Nanobody recognition of Agrococcus pyridoxamine 5'-phosphate oxidase

The target was pyridoxamine 5'-phosphate oxidase from Agrococcus: MALDETARQHLLAQPLTPILAIERPGHPPIAVPVWHQYSPGGDAWILVGDDSEKARLLREAGSATLVVQEVQPRTHYASAACEVVEEHPATDAERRELAERYLPGAAVEQYLEVAAEFGPEVVFLLRPVAWRAADLTMS

The starting binder was a nanobody, numbered here sequentially along its chain: EVQLVESGGGLVQPGGSLRLSCVGSGRIFIFLTVGWYRQAPGQEPEFLARITSGGGTNYADSVKGRFTISRDLAKSTVYLQMDYLKPEDTAVYYCNANNEVHDYDAWGQGTQVTVSS

In silico complex, binder last:
């Protein structure tokens, strides 16, 4: 059963480590996990390495798909096809925001002390333009 | 950049045990997922086991029950305990440290394990 607008936006807003899918001309797309944030009704943003294949492909394609899935207590997913609308160097505040979403609270400050050792990172702002979302539990 | 050093390899008789160590330099090591792989001559690399920064473990079916991965965060070290070793376990064993979300990937230079009757 398809999810309504509120339900799919709510699901994408959860810290469910989405799969980011990006086209590769002449090849199967990449589909890999990322940390993200999403404001229902608005845009998503992701943090990736500046020198990464993800960043290169995002710059080339100008688009990507974010997919989240939850299997308990219900099996449902949301897939948001997005346009890239902005790119900027990641700030310490953005790193903190994602660390707080995805790491246990005790680990956040330790992580932030060393986060620069991962290398330079960038944020891509992703605007959803099309959705596929369903509750598969009742099929 | 994280440097990984494997140790603990060597020659062992069938049925014996070895413990491999992977020591990671750099403070981000404790936030990386660490895995063990092996490659025999003429073969593709084979995944064996991985341990996440949170302690979650995963094993290849071929080694489940015989190999145990563990982690000492204070020593920046990941261990692979290998029990009931067989001649087909003969390979170079590699440590990998990665974080897919942060696009990080580092490999050690490997340690030889030889199981010989």
């Amino acid at each position: 059963m398809a999810l309504d607008e509120t339900a799919r936006q709510h699901l994408l807003a959860q810290p469910l480590t989405p799969i980011l899918a990006i086209e590769r001309p002449g090849h199967p797309p990449i589909a890999v996990p990322v940390w993200h944030q999403y404001s229902p009704g608005g845009d998503a943003w992701i943090l990736v390495g500046d020198d990464s294949e993800k960043a290169r492909l995002l710059r080339e394609a100008g688009s990507a798909t974010l997919v989240v899935q939850e299997v308990q207590p219900r099996t449902h997913y949301a897939s948001a096809a997005c346009e890239v609308v902005e790119e900027h160097p990641a700030t310490d505040a953005e790193r903190r925001e994602l660390a707080e979403r995805y790491l246990p609270g005790a680990a956040v400050e330790q992580y932030l002390e060393v986060a620069a050792e991962f290398g330079p990172e960038v944020v891509f702002l992703l605007r959803p333009v099309a959705w596929r979302a369903a509750d598969l539990t009742m099929s | 950049e994280v440097q990984l050093v494997e140790s603990g390899g060597g020659l062992v008789q069938p049925g014996g045990s070895l413990r491999l160590s992977c020591v990671g330099s750099g403070r981000i090591f404790i936030f990386l997922t660490v895995g063990w792989y092996r490659q025999a001559p003429g073969q593709e690399p084979e995944f064996l086991a991985r341990i996440t920064s949170g302690g979650g473990t995963n094993y290849a079916d071929s080694v489940k029950g015989r190999f145990t991965i563990s982690r000492d965060l204070a020593k920046s070290t990941v261990y692979l305990q290998m029990d009931y070793l067989k001649p087909e376990d003969t390979a170079v064993y590699y440590c990998n440290a990665n974080n897919e979300v942060h696009d990080y990937d580092a490999w050690g230079q490997g340690t030889q394990v030889t199981v010989s009757s």

All structures and effects on binding came from computation, not from measurement.

In the first trial, the predicted effect of I28→L with D103→N on binding was negative. In CDR1, I28 had rested against target V114, E117 and F118. In CDR3, D103 had formed a salt bridge with target K54 and a hydrogen bond to the backbone of target G49. The variant could not be placed with confidence. Neutral asparagine cannot keep the salt bridge, although the altered branching of leucine may also have mattered.

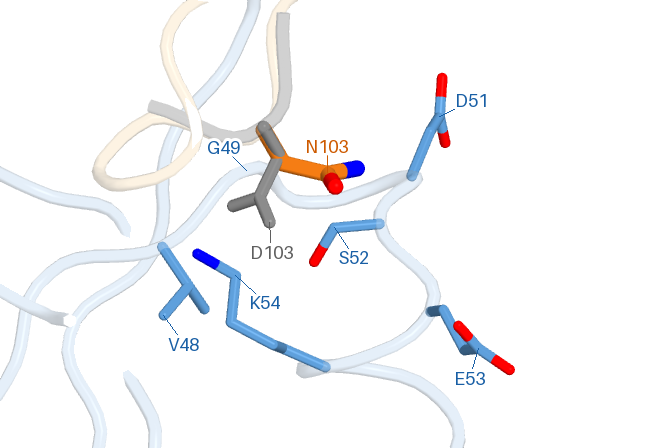
D103→N near target G49, S52 and K54, with the old side chain gray, the new one orange and target residues blue. Here and below, any dashes link polar atoms that lie close in one sampled model; the text follows the consensus of the predictions, so the two can differ.

Introducing V101→A and Y104→E decreased the predicted affinity. V101 had lain against target P33, V34 and W35, and Y104 against target F118. No reliable complex emerged, but shrinking one side chain and charging the other plausibly weakened these nonpolar contacts.

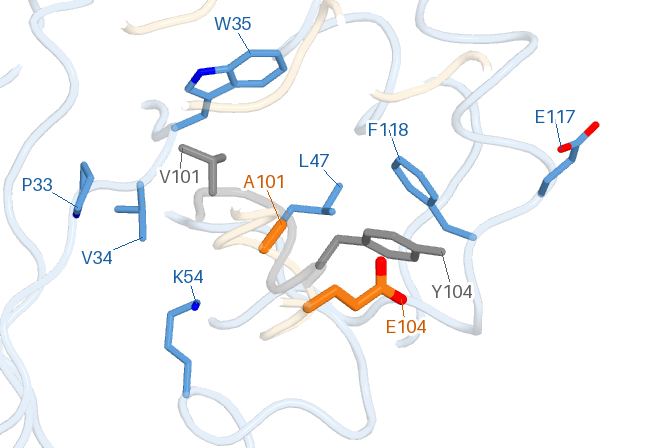
V101→A and Y104→E with target P33, V34, W35 and F118.

Set against the parent sequence, the variant with I30→D and D103→E was computed to bind less well. I30 had touched target Q110, and the new contacts were uncertain. Glutamate kept the charge at binder position 103, so either its extra length fitted poorly beside target G49 and K54, or the acid at position 30 was unwelcome, or both.

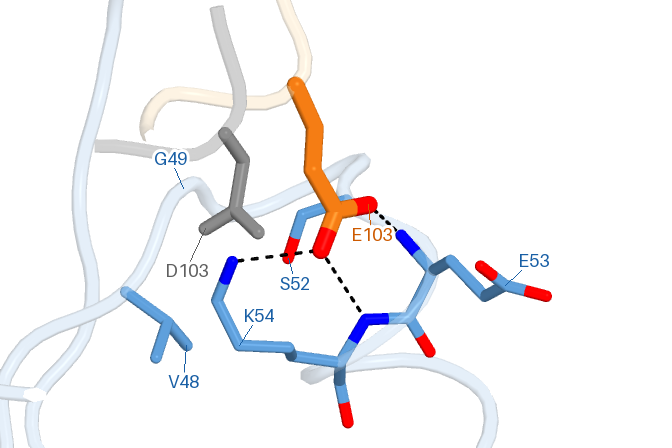
D103→E with target G49, S52 and K54.

The mutations G26→L and L32→K seemed unfavorable to modelled binding. G26 had only grazed target E117, while L32 had leaned on target F118. With no dependable structure for the variant, lost glycine flexibility and a charge beside an aromatic surface both remained possible causes.

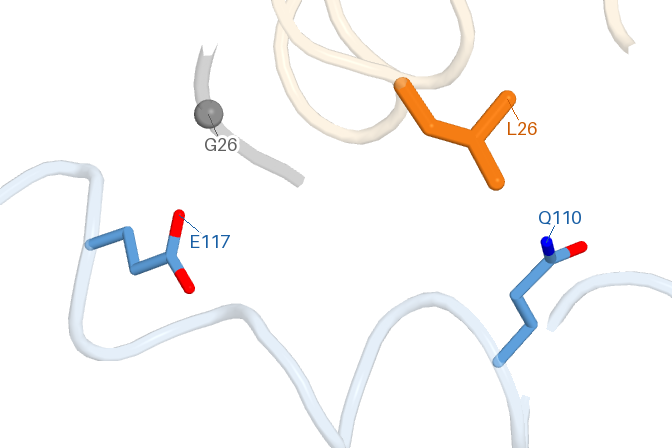
G26→L near target Q110 and E117, with the variant laid onto the earlier design's pose.

The variant carrying I30→S and F31→L was predicted to perform worse than the parent sequence. The F31 ring had covered Q110, Y111 and V114 on a target helix. Leucine may have covered this patch less fully, but its position was unresolved, and serine also removed the nonpolar side chain that had met target Q110.

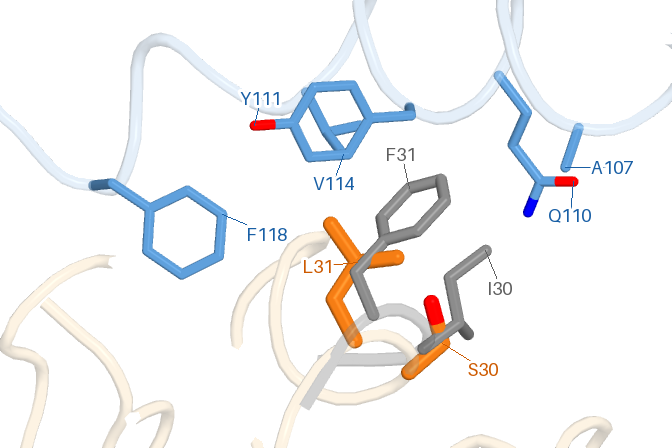
F31→L and I30→S with target Q110, Y111 and V114.

In the next trial, R27→H with A106→L appeared to help predicted binding. R27 had contacted target V114 and made a salt bridge and a backbone hydrogen bond with target E117. H27 merely brushed target Q110 and V114, and neither residue at binder position 106 made a steady contact. Elsewhere, binder V2 gained packing against target E117, binder F31 against target L103, and binder D103 against target G49. Binder I28 lost its packing with target E117 and F118, as did binder I30 with target Q110. This reshuffling did not clearly explain the gain. Both mutations entered the parent sequence.

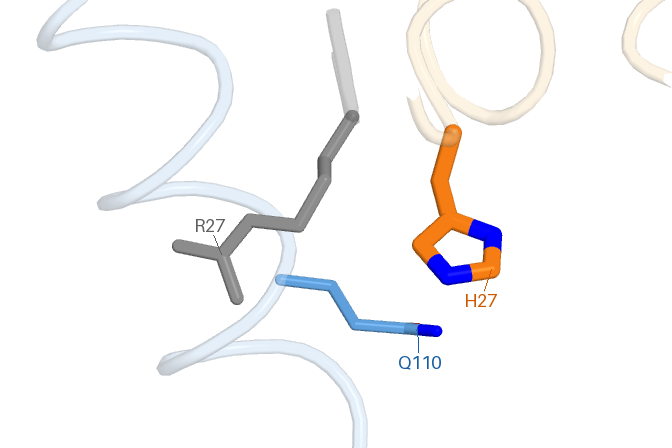
R27→H near target Q110, with the old binder laid onto the new pose.

The computed effect of E100→G with H102→Y was strongly negative. E100 had contacted target V32 and made a backbone hydrogen bond with target K54. H102 had sat against target W35 and Y111, hydrogen bonding to the latter. No convincing arrangement was found; glycine may have loosened the loop, or the tyrosine hydroxyl may have lacked room.

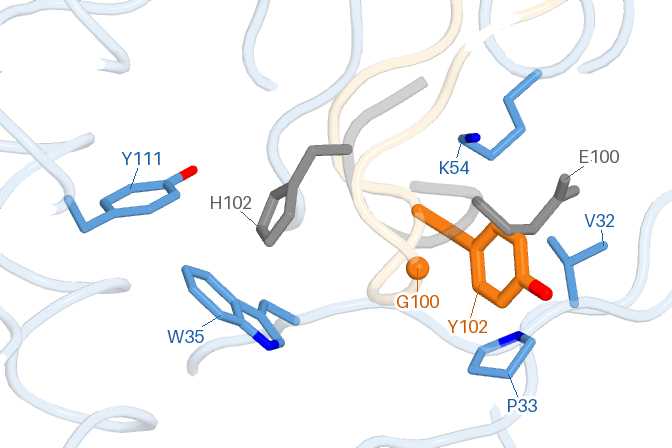
H102→Y and E100→G with target V32, W35, K54 and Y111.

Introducing I30→F and D103→G sharply decreased the expected affinity. I30 had by then only skimmed target Q110, whereas D103 had engaged target G49, S52 and K54. Loss of the carboxylate was the likelier cause, though without a trustworthy complex, crowding by phenylalanine could not be excluded.

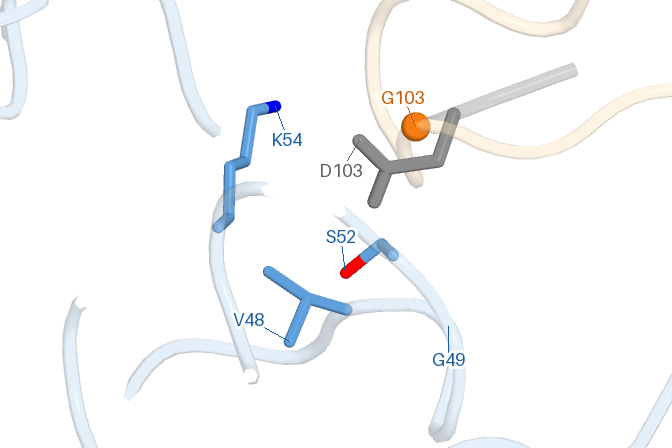
D103→G with target V48, G49, S52 and K54.

Compared with the parent sequence, the variant with I30→F and Y104→E was far inferior in predicted binding. Its placement was uncertain, but glutamate presumably made a poor substitute for the ring that had met target F118. Each mutation had also fared badly with another partner, so neither could be singled out.

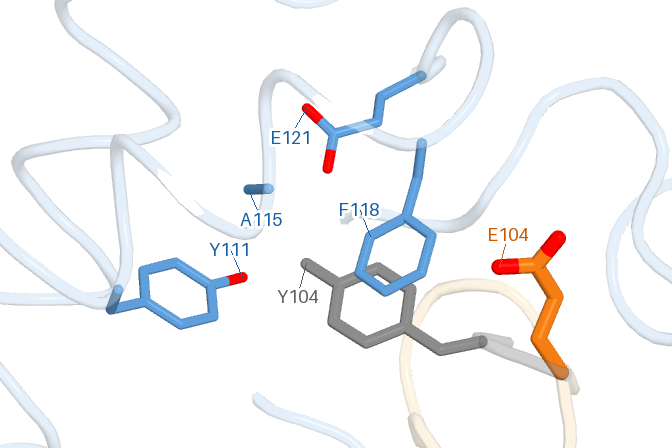
Y104→E with target Y111, A115, F118 and E121.

Placed in the parent sequence, H102→F and Y104→W seemed favorable to computed binding. F102 kept the packing against target W35 and Y111 while giving up histidine's hydrogen bond. Where Y104 had met only target F118, W104 also reached target Y111, V114 and A115. Broader nonpolar contact probably outweighed both the lost bond and the lost contact of binder F31 with target L103, though the two mutations were not tested apart. Both were carried forward.

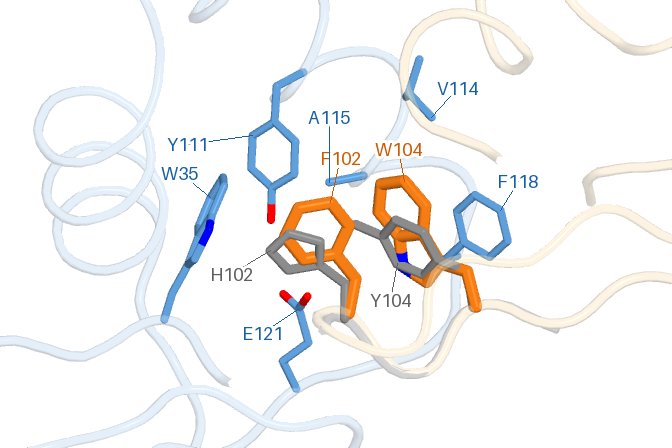
Y104→W and H102→F with target W35, Y111, V114, A115 and F118.

The variant with F31→L and D103→N was modelled as performing far worse than the parent sequence. It had no well-defined binding mode. The mutations removed the ring lying on target Q110, Y111 and V114 and the charge paired with target K54, losses that the new CDR3 aromatics apparently could not offset.

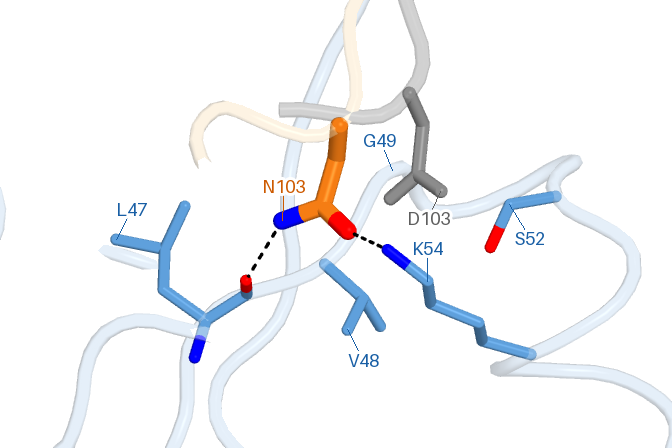
D103→N with target L47, G49, S52 and K54.

The pairing of E100→G with F102→R appeared to hurt predicted binding badly. The new contacts could not be established. Arginine brought a flexible cation where a compact ring had met target W35 and Y111, and glycine may have unsettled the backbone that bonded to target K54.

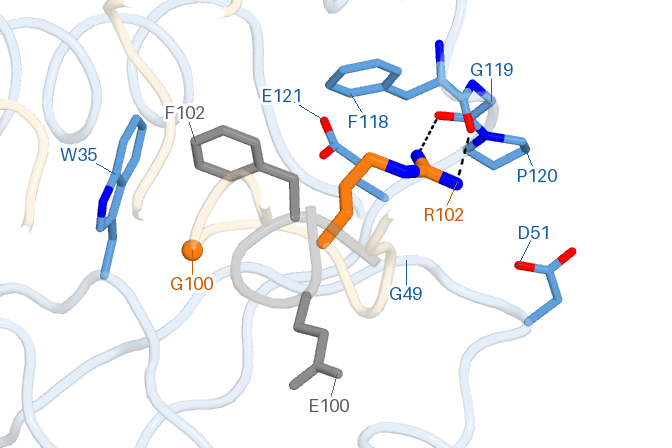
F102→R and E100→G with target W35, G49, F118 and E121.

The modelled effect of E100→D with W104→P was strongly negative. Proline removed the indole spanning target Y111, V114, A115 and F118, and may have distorted the loop. Aspartate could in principle have kept the backbone bond to target K54, but no reliable structure showed whether it did.

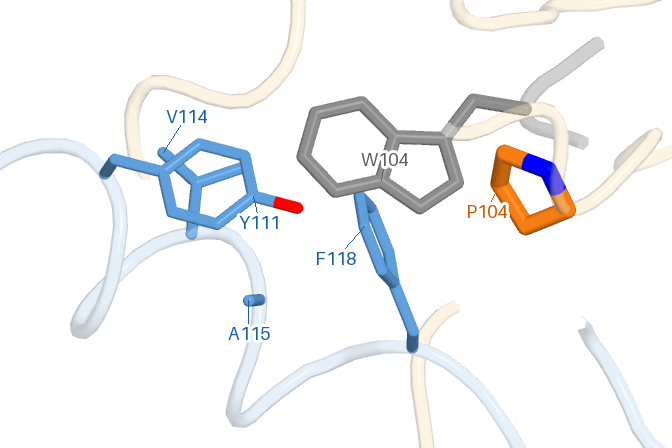
W104→P with target Y111, V114, A115 and F118.

Introducing I30→A and N58→D increased the predicted affinity. A30 gave up isoleucine's glancing contact with target Q110, and binder position 58, in CDR2, had no lasting contact before or after. The contacts thus left the improvement unexplained. Both mutations joined the parent sequence.

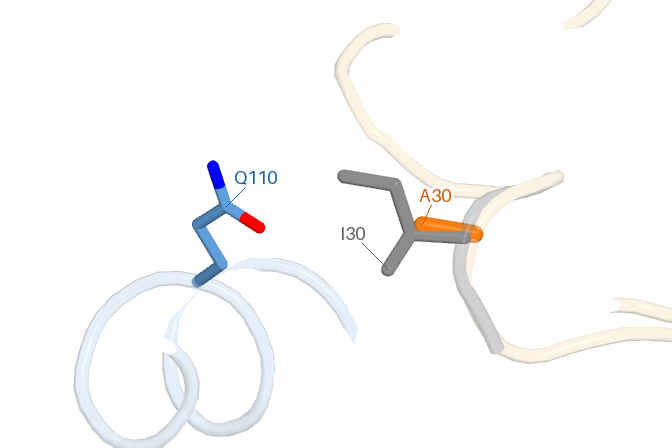
I30→A with target Q110.

Set against this parent sequence, the variant with H27→R and W104→Y was computed to bind far less well. H27 had been resting on target Q110, and W104 across the target surface from Y111 to F118. Both mutations restored starting residues, yet the variant could not be confidently positioned. Tyrosine's smaller ring may have been responsible, or arginine may no longer have suited the altered interface.

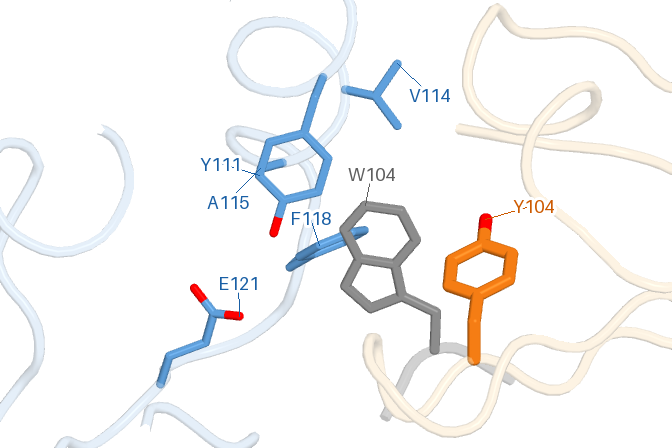
W104→Y with target Y111, V114, A115 and F118.

The mutations H27→S and D103→H seemed highly unfavorable to predicted binding. Serine offered less surface to target Q110, while the bulkier histidine lacked the negative charge that had complemented target K54. Either could have contributed, as the bound geometry remained unclear.

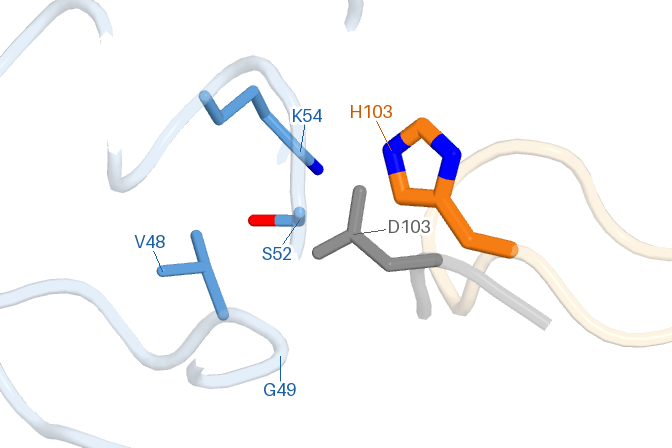
D103→H with target V48, G49, S52 and K54.

Against the target, the variant with F31→M and V101→E was expected to perform far worse than the parent sequence. No credible complex was obtained. A flexible chain probably covered target Y111 and V114 less well than a ring, and a carboxylate was likely costly against nonpolar target P33, V34 and W35.

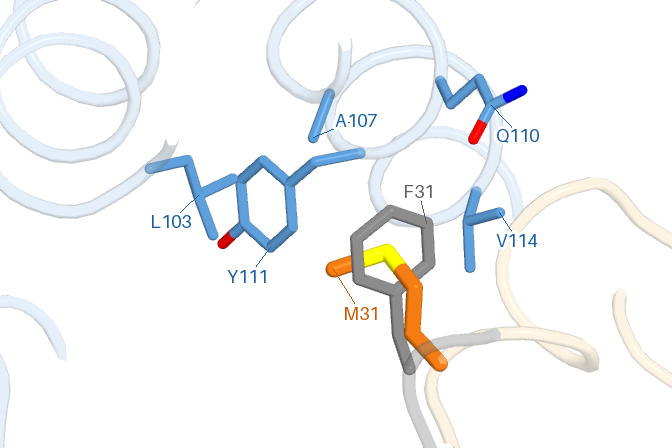
F31→M near target Q110, Y111 and V114, with the variant laid onto the earlier design's pose.

Combining F102→K with D103→L appeared to hurt computed binding severely. The variant's contacts were undetermined, but the mutations inverted the local chemistry: a charge replaced the ring beside target W35 and Y111, and a hydrocarbon replaced the acid beside target K54. Both were plausible mismatches.

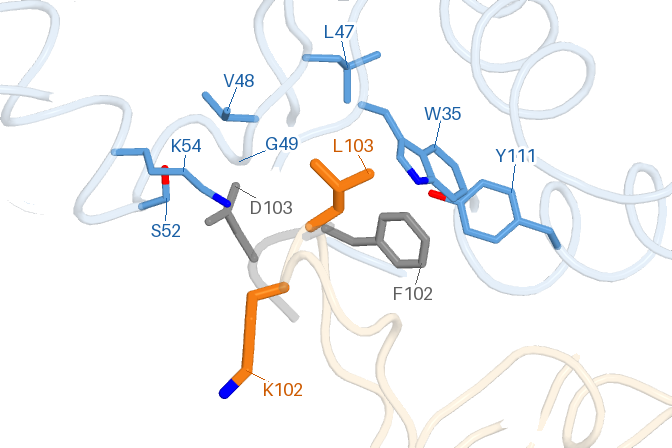
D103→L and F102→K with target W35, G49, K54 and Y111.

The best design overall carried R27→H, I30→A, N58→D, H102→F, Y104→W and A106→L. It was predicted to bind far better than the starting nanobody, with moderate confidence in the modelled interface.

Its sequence was: EVQLVESGGGLVQPGGSLRLSCVGSGHIFAFLTVGWYRQAPGQEPEFLARITSGGGTDYADSVKGRFTISRDLAKSTVYLQMDYLKPEDTAVYYCNANNEVFDWDLWGQGTQVTVSS

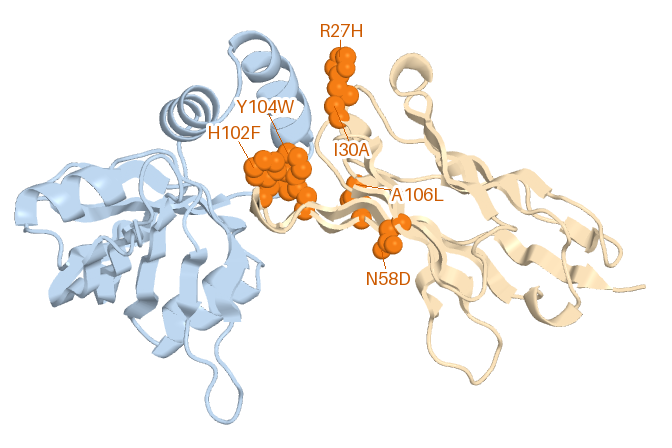
The whole final complex, with the target pale blue, the binder pale orange and the side chains that differ from the start as orange spheres.

Taken together, the predictions favored an interface carried mainly by binder positions 100 to 104 of CDR3. Its polar part was aspartate at 103, paired with target K54 and bonded to the backbone of target G49, supported by backbone hydrogen bonds from binder E100 and V101 to the same lysine. Its nonpolar part was valine at 101 against target P33, V34 and W35, phenylalanine at 102 against target W35 and Y111, and tryptophan at 104 across target Y111, V114, A115 and F118. In CDR1, the favored design kept an aromatic F31 on the target helix, accompanied by H27 and I28, and tolerated a small residue at 30. Binder V2 and L106 also lay against target F118 in the final model.

The predictions disfavored variants that replaced binder D103, even with glutamate or asparagine, that removed the ring at 31, that put glycine or aspartate at 100, that shrank 101 or 104, or that placed a charge at 101, 102 or 104. Because every trial changed two residues, these preferences for individual positions remained inferences.